The site on the anti-sigma F factor antagonist from Bacillota posed a mixed chemical problem. It is a mostly helical surface where leucines, valines and glycines lie among arginines, glutamates and serines, so a binder has to cover greasy patches without stranding the polar groups beside them. A script made replacements in a 64-residue minibinder, each time working from the best design so far, called the template. Every structure and binding effect described here came from computation rather than measurement.

Target sequence: MDWETRTVDGVLVVRLNGEIDLNTCDVLRSELDRLLKLYNSPHLVLNLGDVTFVDSSGLGVILGRYRQLTEENRRLAIVGLQPQVKRAFELSGLLRVIRVYASEDEAIAGVSKEVTA

Starting binder: MTFEEAIKEIYELFEKYPKVAEETILGNMSIKNLILYAIENGNRDLFDGLAFLFRKAIKEAEAQ

The predicted pose of the binder on its target:
Amino acid sequence: MDWETRTVDGVLVVRLNGEIDLNTCDVLRSELDRLLKLYNSPHLVLNLGDVTFVDSSGLGVILGRYRQLTEENRRLAIVGLQPQVKRAFELSGLLRVIRVYASEDEAIAGVSKEVTA
Amino acid sequence: MTFEEAIKEIYELFEKYPKVAEETILGNMSIKNLILYAIENGNRDLFDGLAFLFRKAIKEAEAQ
């Protein structure tokens, strides 16, 4: 599992690939926690366009980051869900909780707008 | 807070707000059933996130 990071206008964008499951979720959790502390960016965009599989362990990591950020008045958005990953999000109900966008530009704009509400 | 302490708090909230627990639907399951699933599987991250959503639903119900 590899990831790419960049910052845009107070938003940390993390692009992931491969599978998010029991074997990879601990590393992902640790890296997201480290990146969120290292960068002075209030919001997070996860690009999952190249992620091929997510199980309940992976869903937990994503929801845990959503909770952490929300408690700090920070936002989390997702870009791209392959069909099988989207189904996992639908069955767990996360699509009703975490906003999914078609592009990173739309997600960056989306997380920035909700700060004023 | 330990996992056991967090579970005890959630069970107290199930008892106090049974309608919120059973009628808040995420996907095709109640939030109560999803939290119980996370407990059964020892999935602390999933439990913490679902518990947060449950407390948020409680606040919204009390604001009415």

At the outset, the binder's fourth helix made most of the contacts, lying across the target's G60, L63 and R67.

## Round 1: N43D

The binder's N43, in the loop before helix 4, hydrogen-bonded to the backbone of the target's S56. N43D was predicted to render the binder about as sticky as before, and the template stayed.

The aspartate only grazed the target's S56 and S57, while the binder's D45 gained packing on R29 and a salt bridge to R65. Either the lost hydrogen bond mattered little or these gains offset it.

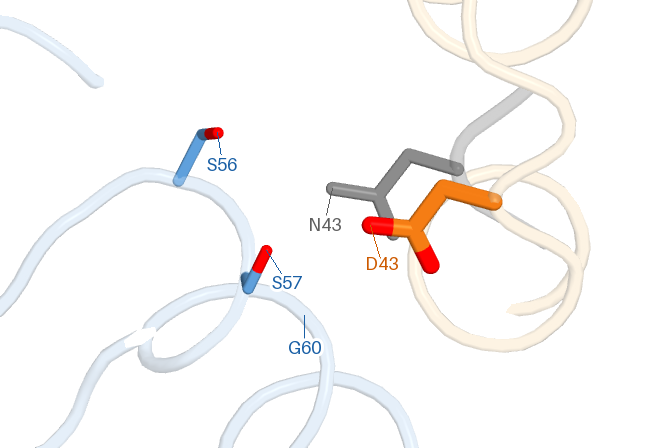
N43D near the target's S56, S57 and G60, with the old side chain gray, the new one orange and target residues blue. In every panel, a dashed line is a polar contact in that particular model; the description keeps to bonds found in a majority of the models.

## Round 2: L50Y

The binder's L50, on helix 4, packed against the target's L63. The L50Y variant was modelled to associate far more readily and became the template.

Tyrosine kept the L63 contact and added a hydrogen bond to the backbone of the target's S92. The binder's L26 also settled against R96, and its L46 against L59. Tyrosine probably suited this spot because its ring could cover a leucine while its hydroxyl reached a polar partner beyond.

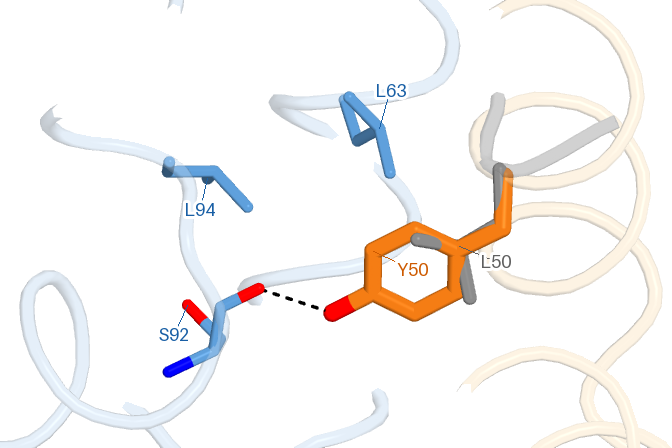
L50Y with the target's L63, S92 and L94.

## Round 3: F52W

Farther along helix 4, the binder's F52 lay on the target's R67, T70 and E71. With F52W, the predicted strength of binding held about level, so the replacement was not kept.

Tryptophan preserved those contacts, reached the target's Y66 and hydrogen-bonded to E71. However, the binder's L53 lost V97, and its L26 moved from R96 to V97. The larger ring seems to have traded contacts elsewhere for local ones.

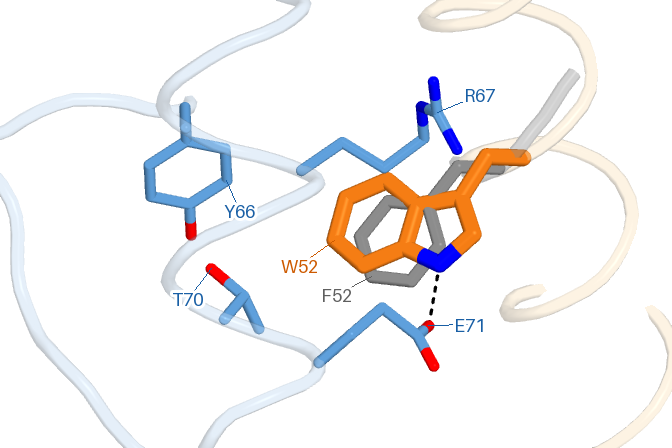
F52W with the target's Y66, R67, T70 and E71.

## Round 4: L34Q/D45I

The binder's L34, on helix 3, only brushed the target's S92, while its D45, on helix 4, formed a salt bridge with R29 and packed on G60. L34Q/D45I rendered the binder far less sticky in the prediction and was dropped.

Q34 hydrogen-bonded to the backbone of the target's L91 and S92. I45 still touched G60 but could form no salt bridge, and the binder also lost the N43 hydrogen bond and L46's contact with G60. Removing an acid beside the target's arginines was a plausible cause, although the replacements were not separated.

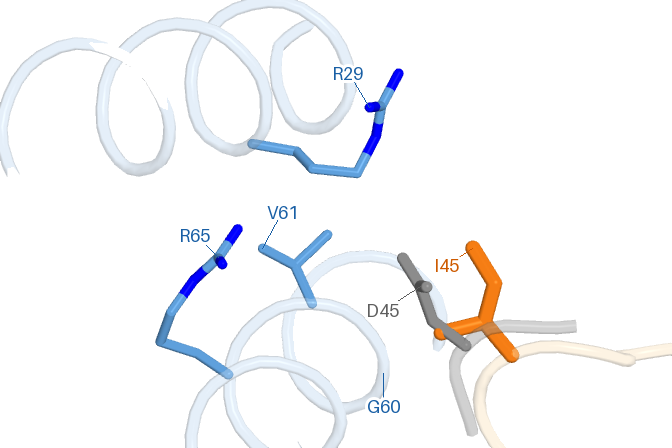
D45I with the target's R29, G60, V61 and R65.

## Round 5: I25F/G27A/F52G

In a binder loop, I25 made a backbone hydrogen bond to the target's R96, and G27 skimmed E90, L91, G93 and R96. The binder's F52 covered R67, T70 and E71. The I25F/G27A/F52G variant was predicted to associate far less readily and was discarded.

No reliable bound arrangement emerged. Glycine at 52 removed an aromatic surface and may have loosened the helix, but the loop replacements could also have been responsible.

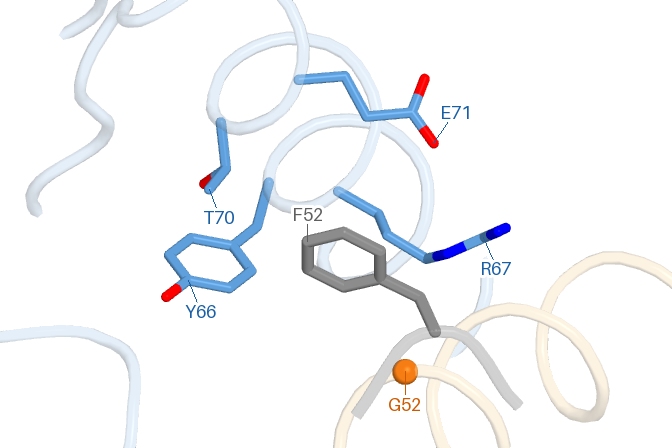
F52G with the target's Y66, R67, T70 and E71.

## Round 6: K56Y

The binder's K56, late in helix 4, made only glancing contact with the target's Y66. For K56Y, the computed strength of binding shrank, and the template was unchanged.

The new tyrosine found no lasting partner. A rigid ring may have been less able than a long, flexible, charged side chain to reach the target from here.

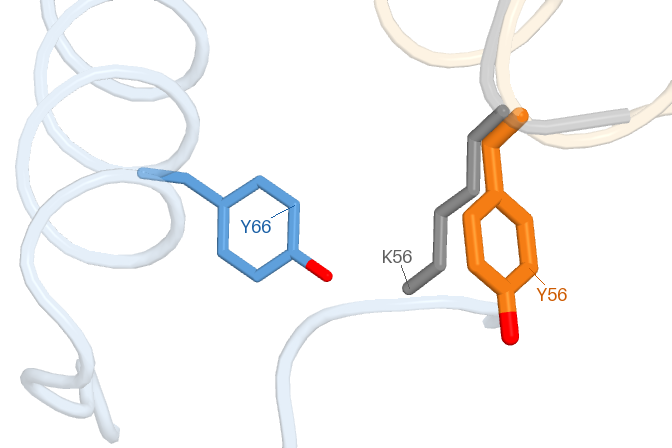
K56Y with the target's Y66.

## Round 7: N28K/L46I

The binder's loop residue N28 lightly touched the target's L91, and its L46, on helix 4, packed on L59 and G60. N28K/L46I was predicted to leave the binder far less sticky and was not adopted.

K28 made no steady contact. I46 kept the leucine's partners, but the binder's N43 lost its hydrogen bond to the target's S56. This round alone could not show which replacement did the damage.

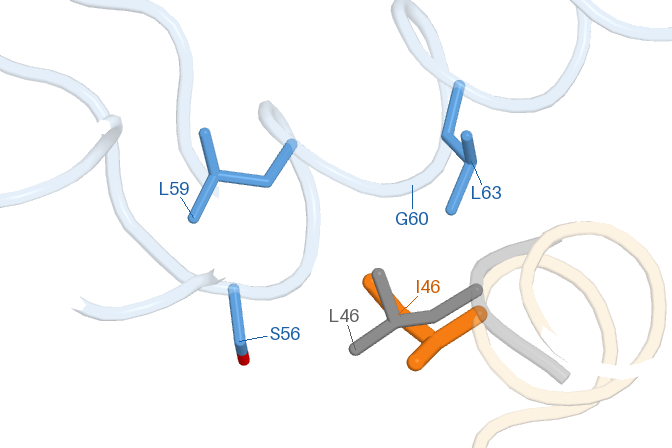
L46I with the target's S56, L59, G60 and L63.

## Round 8: L26Y/D45H/L53E

The binder's L26 rested on the target's R96, its D45 engaged R29 and G60, and its L53, on helix 4, packed on V97. The L26Y/D45H/L53E variant associated far less readily in the model and was set aside.

It had no dependable docking position. Losing the acid at 45, putting a charge beside a valine and enlarging the loop residue were all possible causes.

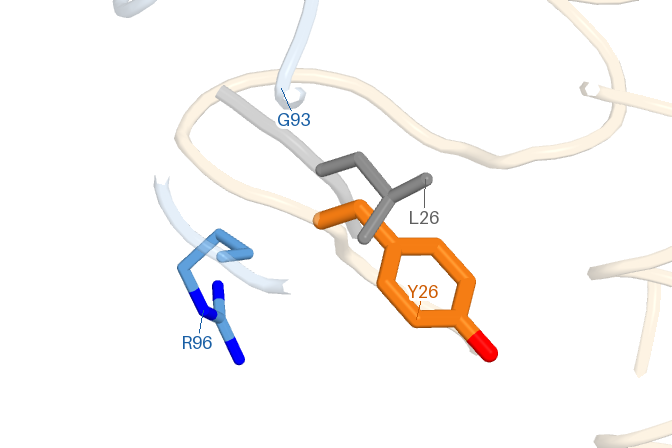
L26Y with the target's G93 and R96, the variant laid onto the earlier design's pose.

## Round 9: L46I

Here the binder's L46, packed on the target's L59 and G60, was replaced alone. The predicted strength of binding fell steeply, and L46I was not kept.

This replacement was therefore enough for a loss like that of round 7. Isoleucine again touched L59 and G60, and the binder's N43 hydrogen bond again vanished, though round 1 had shed that bond at no net cost. The contacts thus explained little. Isoleucine branches closer to the backbone than leucine, which may have disturbed the close fit over the target's glycine.

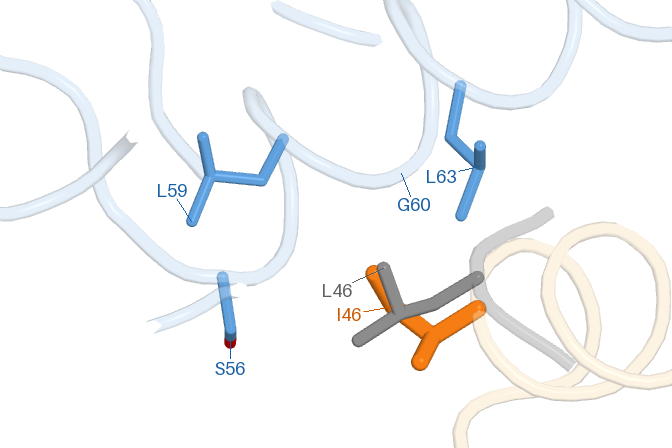
L46I with the target's S56, L59, G60 and L63.

## Round 10: L34Q/K56R

The binder's L34 and K56 just reached the target's S92 and Y66, respectively. L34Q/K56R was computed to make the binder stickier, and both replacements entered the template.

Q34 packed on S92 and hydrogen-bonded to the backbone of L91 and S92, while R56 hydrogen-bonded to Y66. The binder's D45 also gained a salt bridge to R65. Long polar side chains apparently turned marginal contacts into specific ones, though neither could be credited alone. The result also pointed toward D45I as the trouble in round 4.

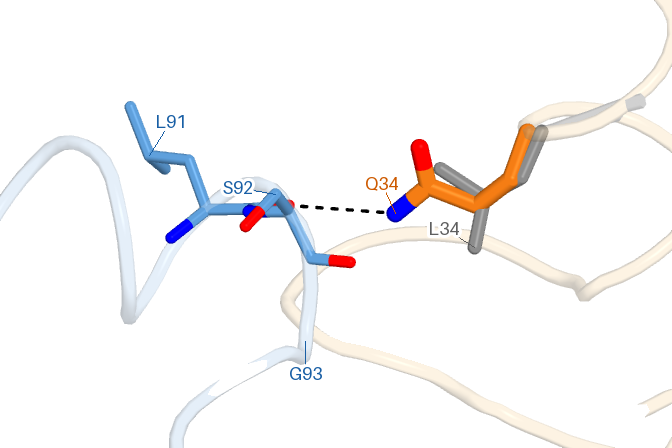
L34Q with the target's L91, S92 and G93.

## Round 11: Y50Q

The binder's Y50 packed on the target's L63 and hydrogen-bonded to the backbone of S92. The Y50Q variant was expected to associate far less readily, so tyrosine stayed.

Glutamine hardly reached L63 and made no bond to S92. The binder's L26 gained contact with G93, but its Q34 lost the S92 hydrogen bond and its L46 lost L59. With leucine and glutamine both trailing tyrosine, this position seemed to need nonpolar bulk and a far-reaching polar tip together.

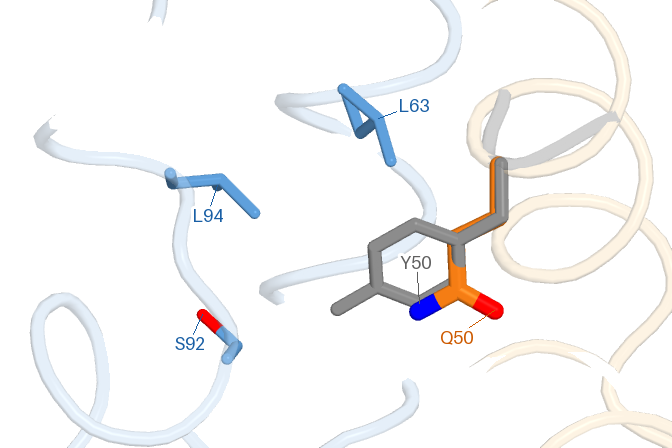
Y50Q with the target's L63, S92 and L94.

## Round 12: N28I/Y37F/N43D

In this template, the binder's N28 packed on the target's L91. Its Y37, on helix 3, grazed the target's S56, and its N43 hydrogen-bonded to that serine's backbone. For N28I/Y37F/N43D, the modelled strength of binding grew, and the variant became the template.

I28 packed on L91 and formed a backbone-to-backbone hydrogen bond with it, F37 packed on S56, and D43 only brushed S56 and S57. The binder's L26 gained G93 and its D45 gained G64, while Q34 lost its bond to L91 and L46 lost L59. Since N43D had been roughly neutral in the starting design, better nonpolar packing at 28 or 37 was the likelier source of the gain.

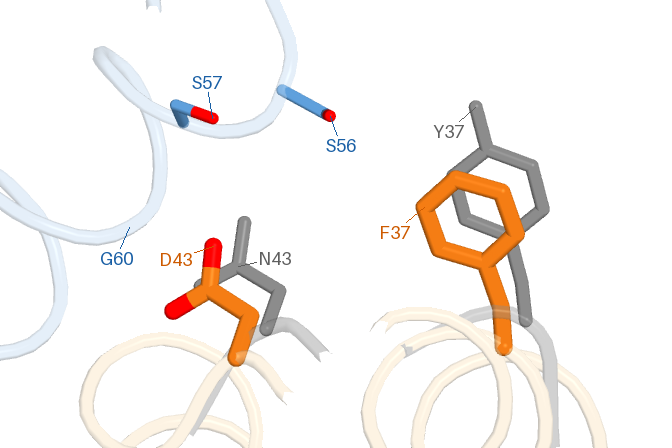
N43D and Y37F with the target's S56, S57 and G60.

## Round 13: F37L/F52Q

The binder's F37 lay on the target's S56, and its F52 on R67, T70 and E71. F37L/F52Q rendered the binder far less sticky by prediction and was rejected.

The complex could not be placed with confidence. Both replacements removed flat aromatic faces, and either loss might have been decisive.

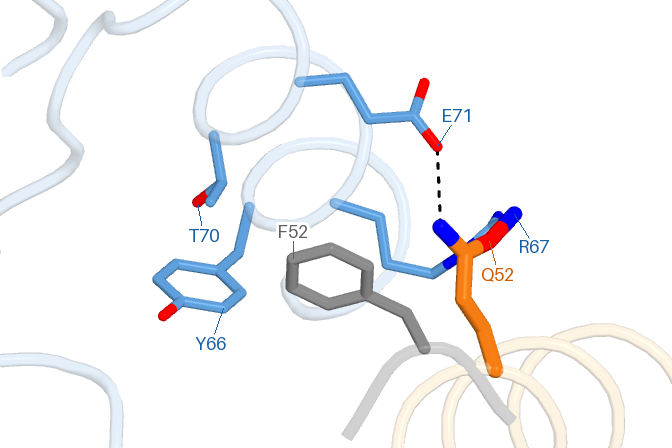
F52Q with the target's Y66, R67, T70 and E71.

## Round 14: L26M/Q34S/G49S

The binder's L26 packed on the target's G93, its Q34 hydrogen-bonded to the backbone of S92, and its G49, on helix 4, skimmed L63 and R67. The L26M/Q34S/G49S variant was predicted to associate far less readily and went no further.

No trustworthy pose was found. Serine may have been too short at 34 or too large at 49, and an effect of the methionine could not be excluded.

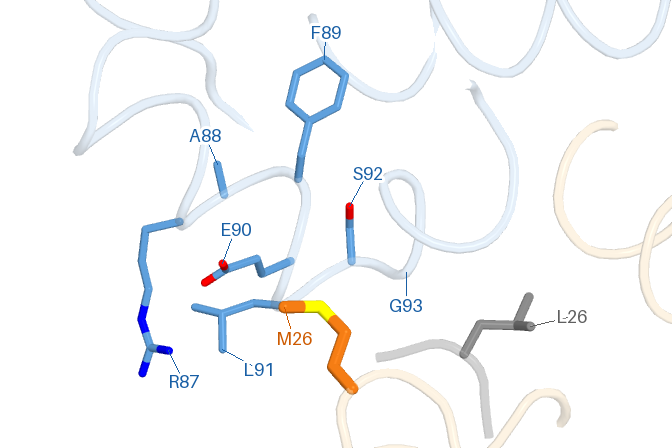
L26M with the target's R87 through G93, the variant laid onto the earlier design's pose.

## Round 15: L53W

The binder's L53 packed on the target's V97. With L53W, the computed strength of binding dropped sharply, and leucine was retained.

This single replacement left the binder without a convincing place on the target. Tryptophan was probably too bulky for the space beside V97.

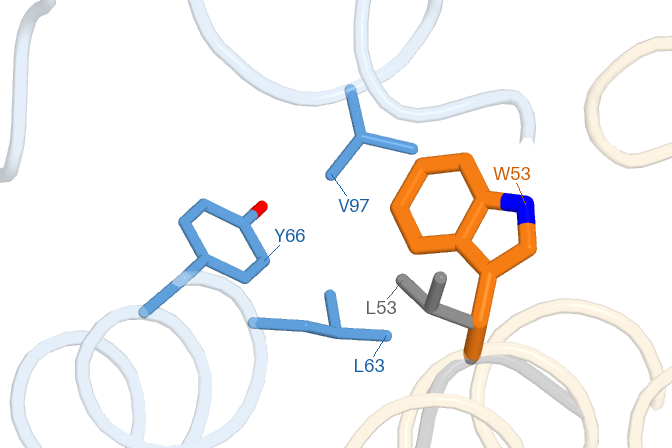
L53W with the target's L63, Y66 and V97, the variant laid onto the earlier design's pose.

## Round 16: D43A/D45A/F52L

The binder's D43 grazed the target's S56 and S57. Its D45 formed salt bridges with R29 and R65 and packed on G60 and G64, while its F52 covered R67, T70 and E71. D43A/D45A/F52L was predicted to render the binder far less sticky and was not carried forward.

Again the bound arrangement was uncertain. Losing the salt bridges or the ring could have explained this, but neither was tested alone.

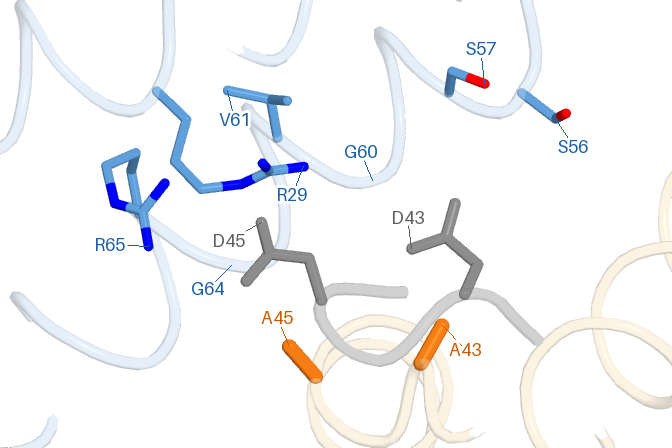
D45A and D43A with the target's R29, S56, S57, G60, V61, G64 and R65.

## The resulting design

The best design was the template from round 12, carrying N28I/L34Q/Y37F/N43D/L50Y/K56R. Its interface was modelled with confidence, and it was predicted to bind far better than the starting binder.

Final binder: MTFEEAIKEIYELFEKYPKVAEETILGIMSIKNQILFAIENGDRDLFDGYAFLFRRAIKEAEAQ

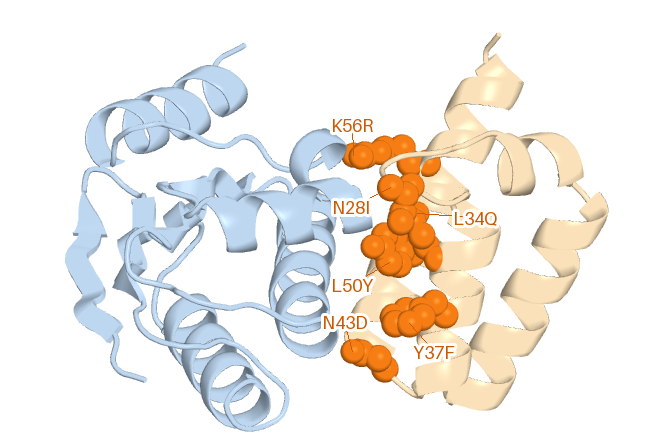
The whole final complex, with the target pale blue, the binder pale orange and side chains that differ from the start as orange spheres.

## What this target wants

The predictions favored an interface carried by the binder's helix 4. The clearest preferences were tyrosine at 50, spanning the target's L63 and the S92 backbone, and leucine at 46 and 53, against G60 and V97. They also favored an acid at 45, facing R29 and R65, and an aromatic ring at 52, over R67, T70 and E71, although these were only ever removed alongside other replacements.

Around that core, the favored binder had glutamine at 34 for the target's S92 backbone, arginine at 56 for Y66, and nonpolar side chains at 26, 28 and 37 for G93, L91 and S56. The gains here came in groups, so individual contributions remained uncertain. Binder position 43 accepted asparagine or aspartate.

The predictions argued against isoleucine at binder position 46, glutamine at 50, tryptophan at 53 and tyrosine at 56, and more tentatively against giving up the acid at 45 or the ring at 52. They favored closely fitted nonpolar side chains, bordered by polar groups long enough to reach a partner on the target.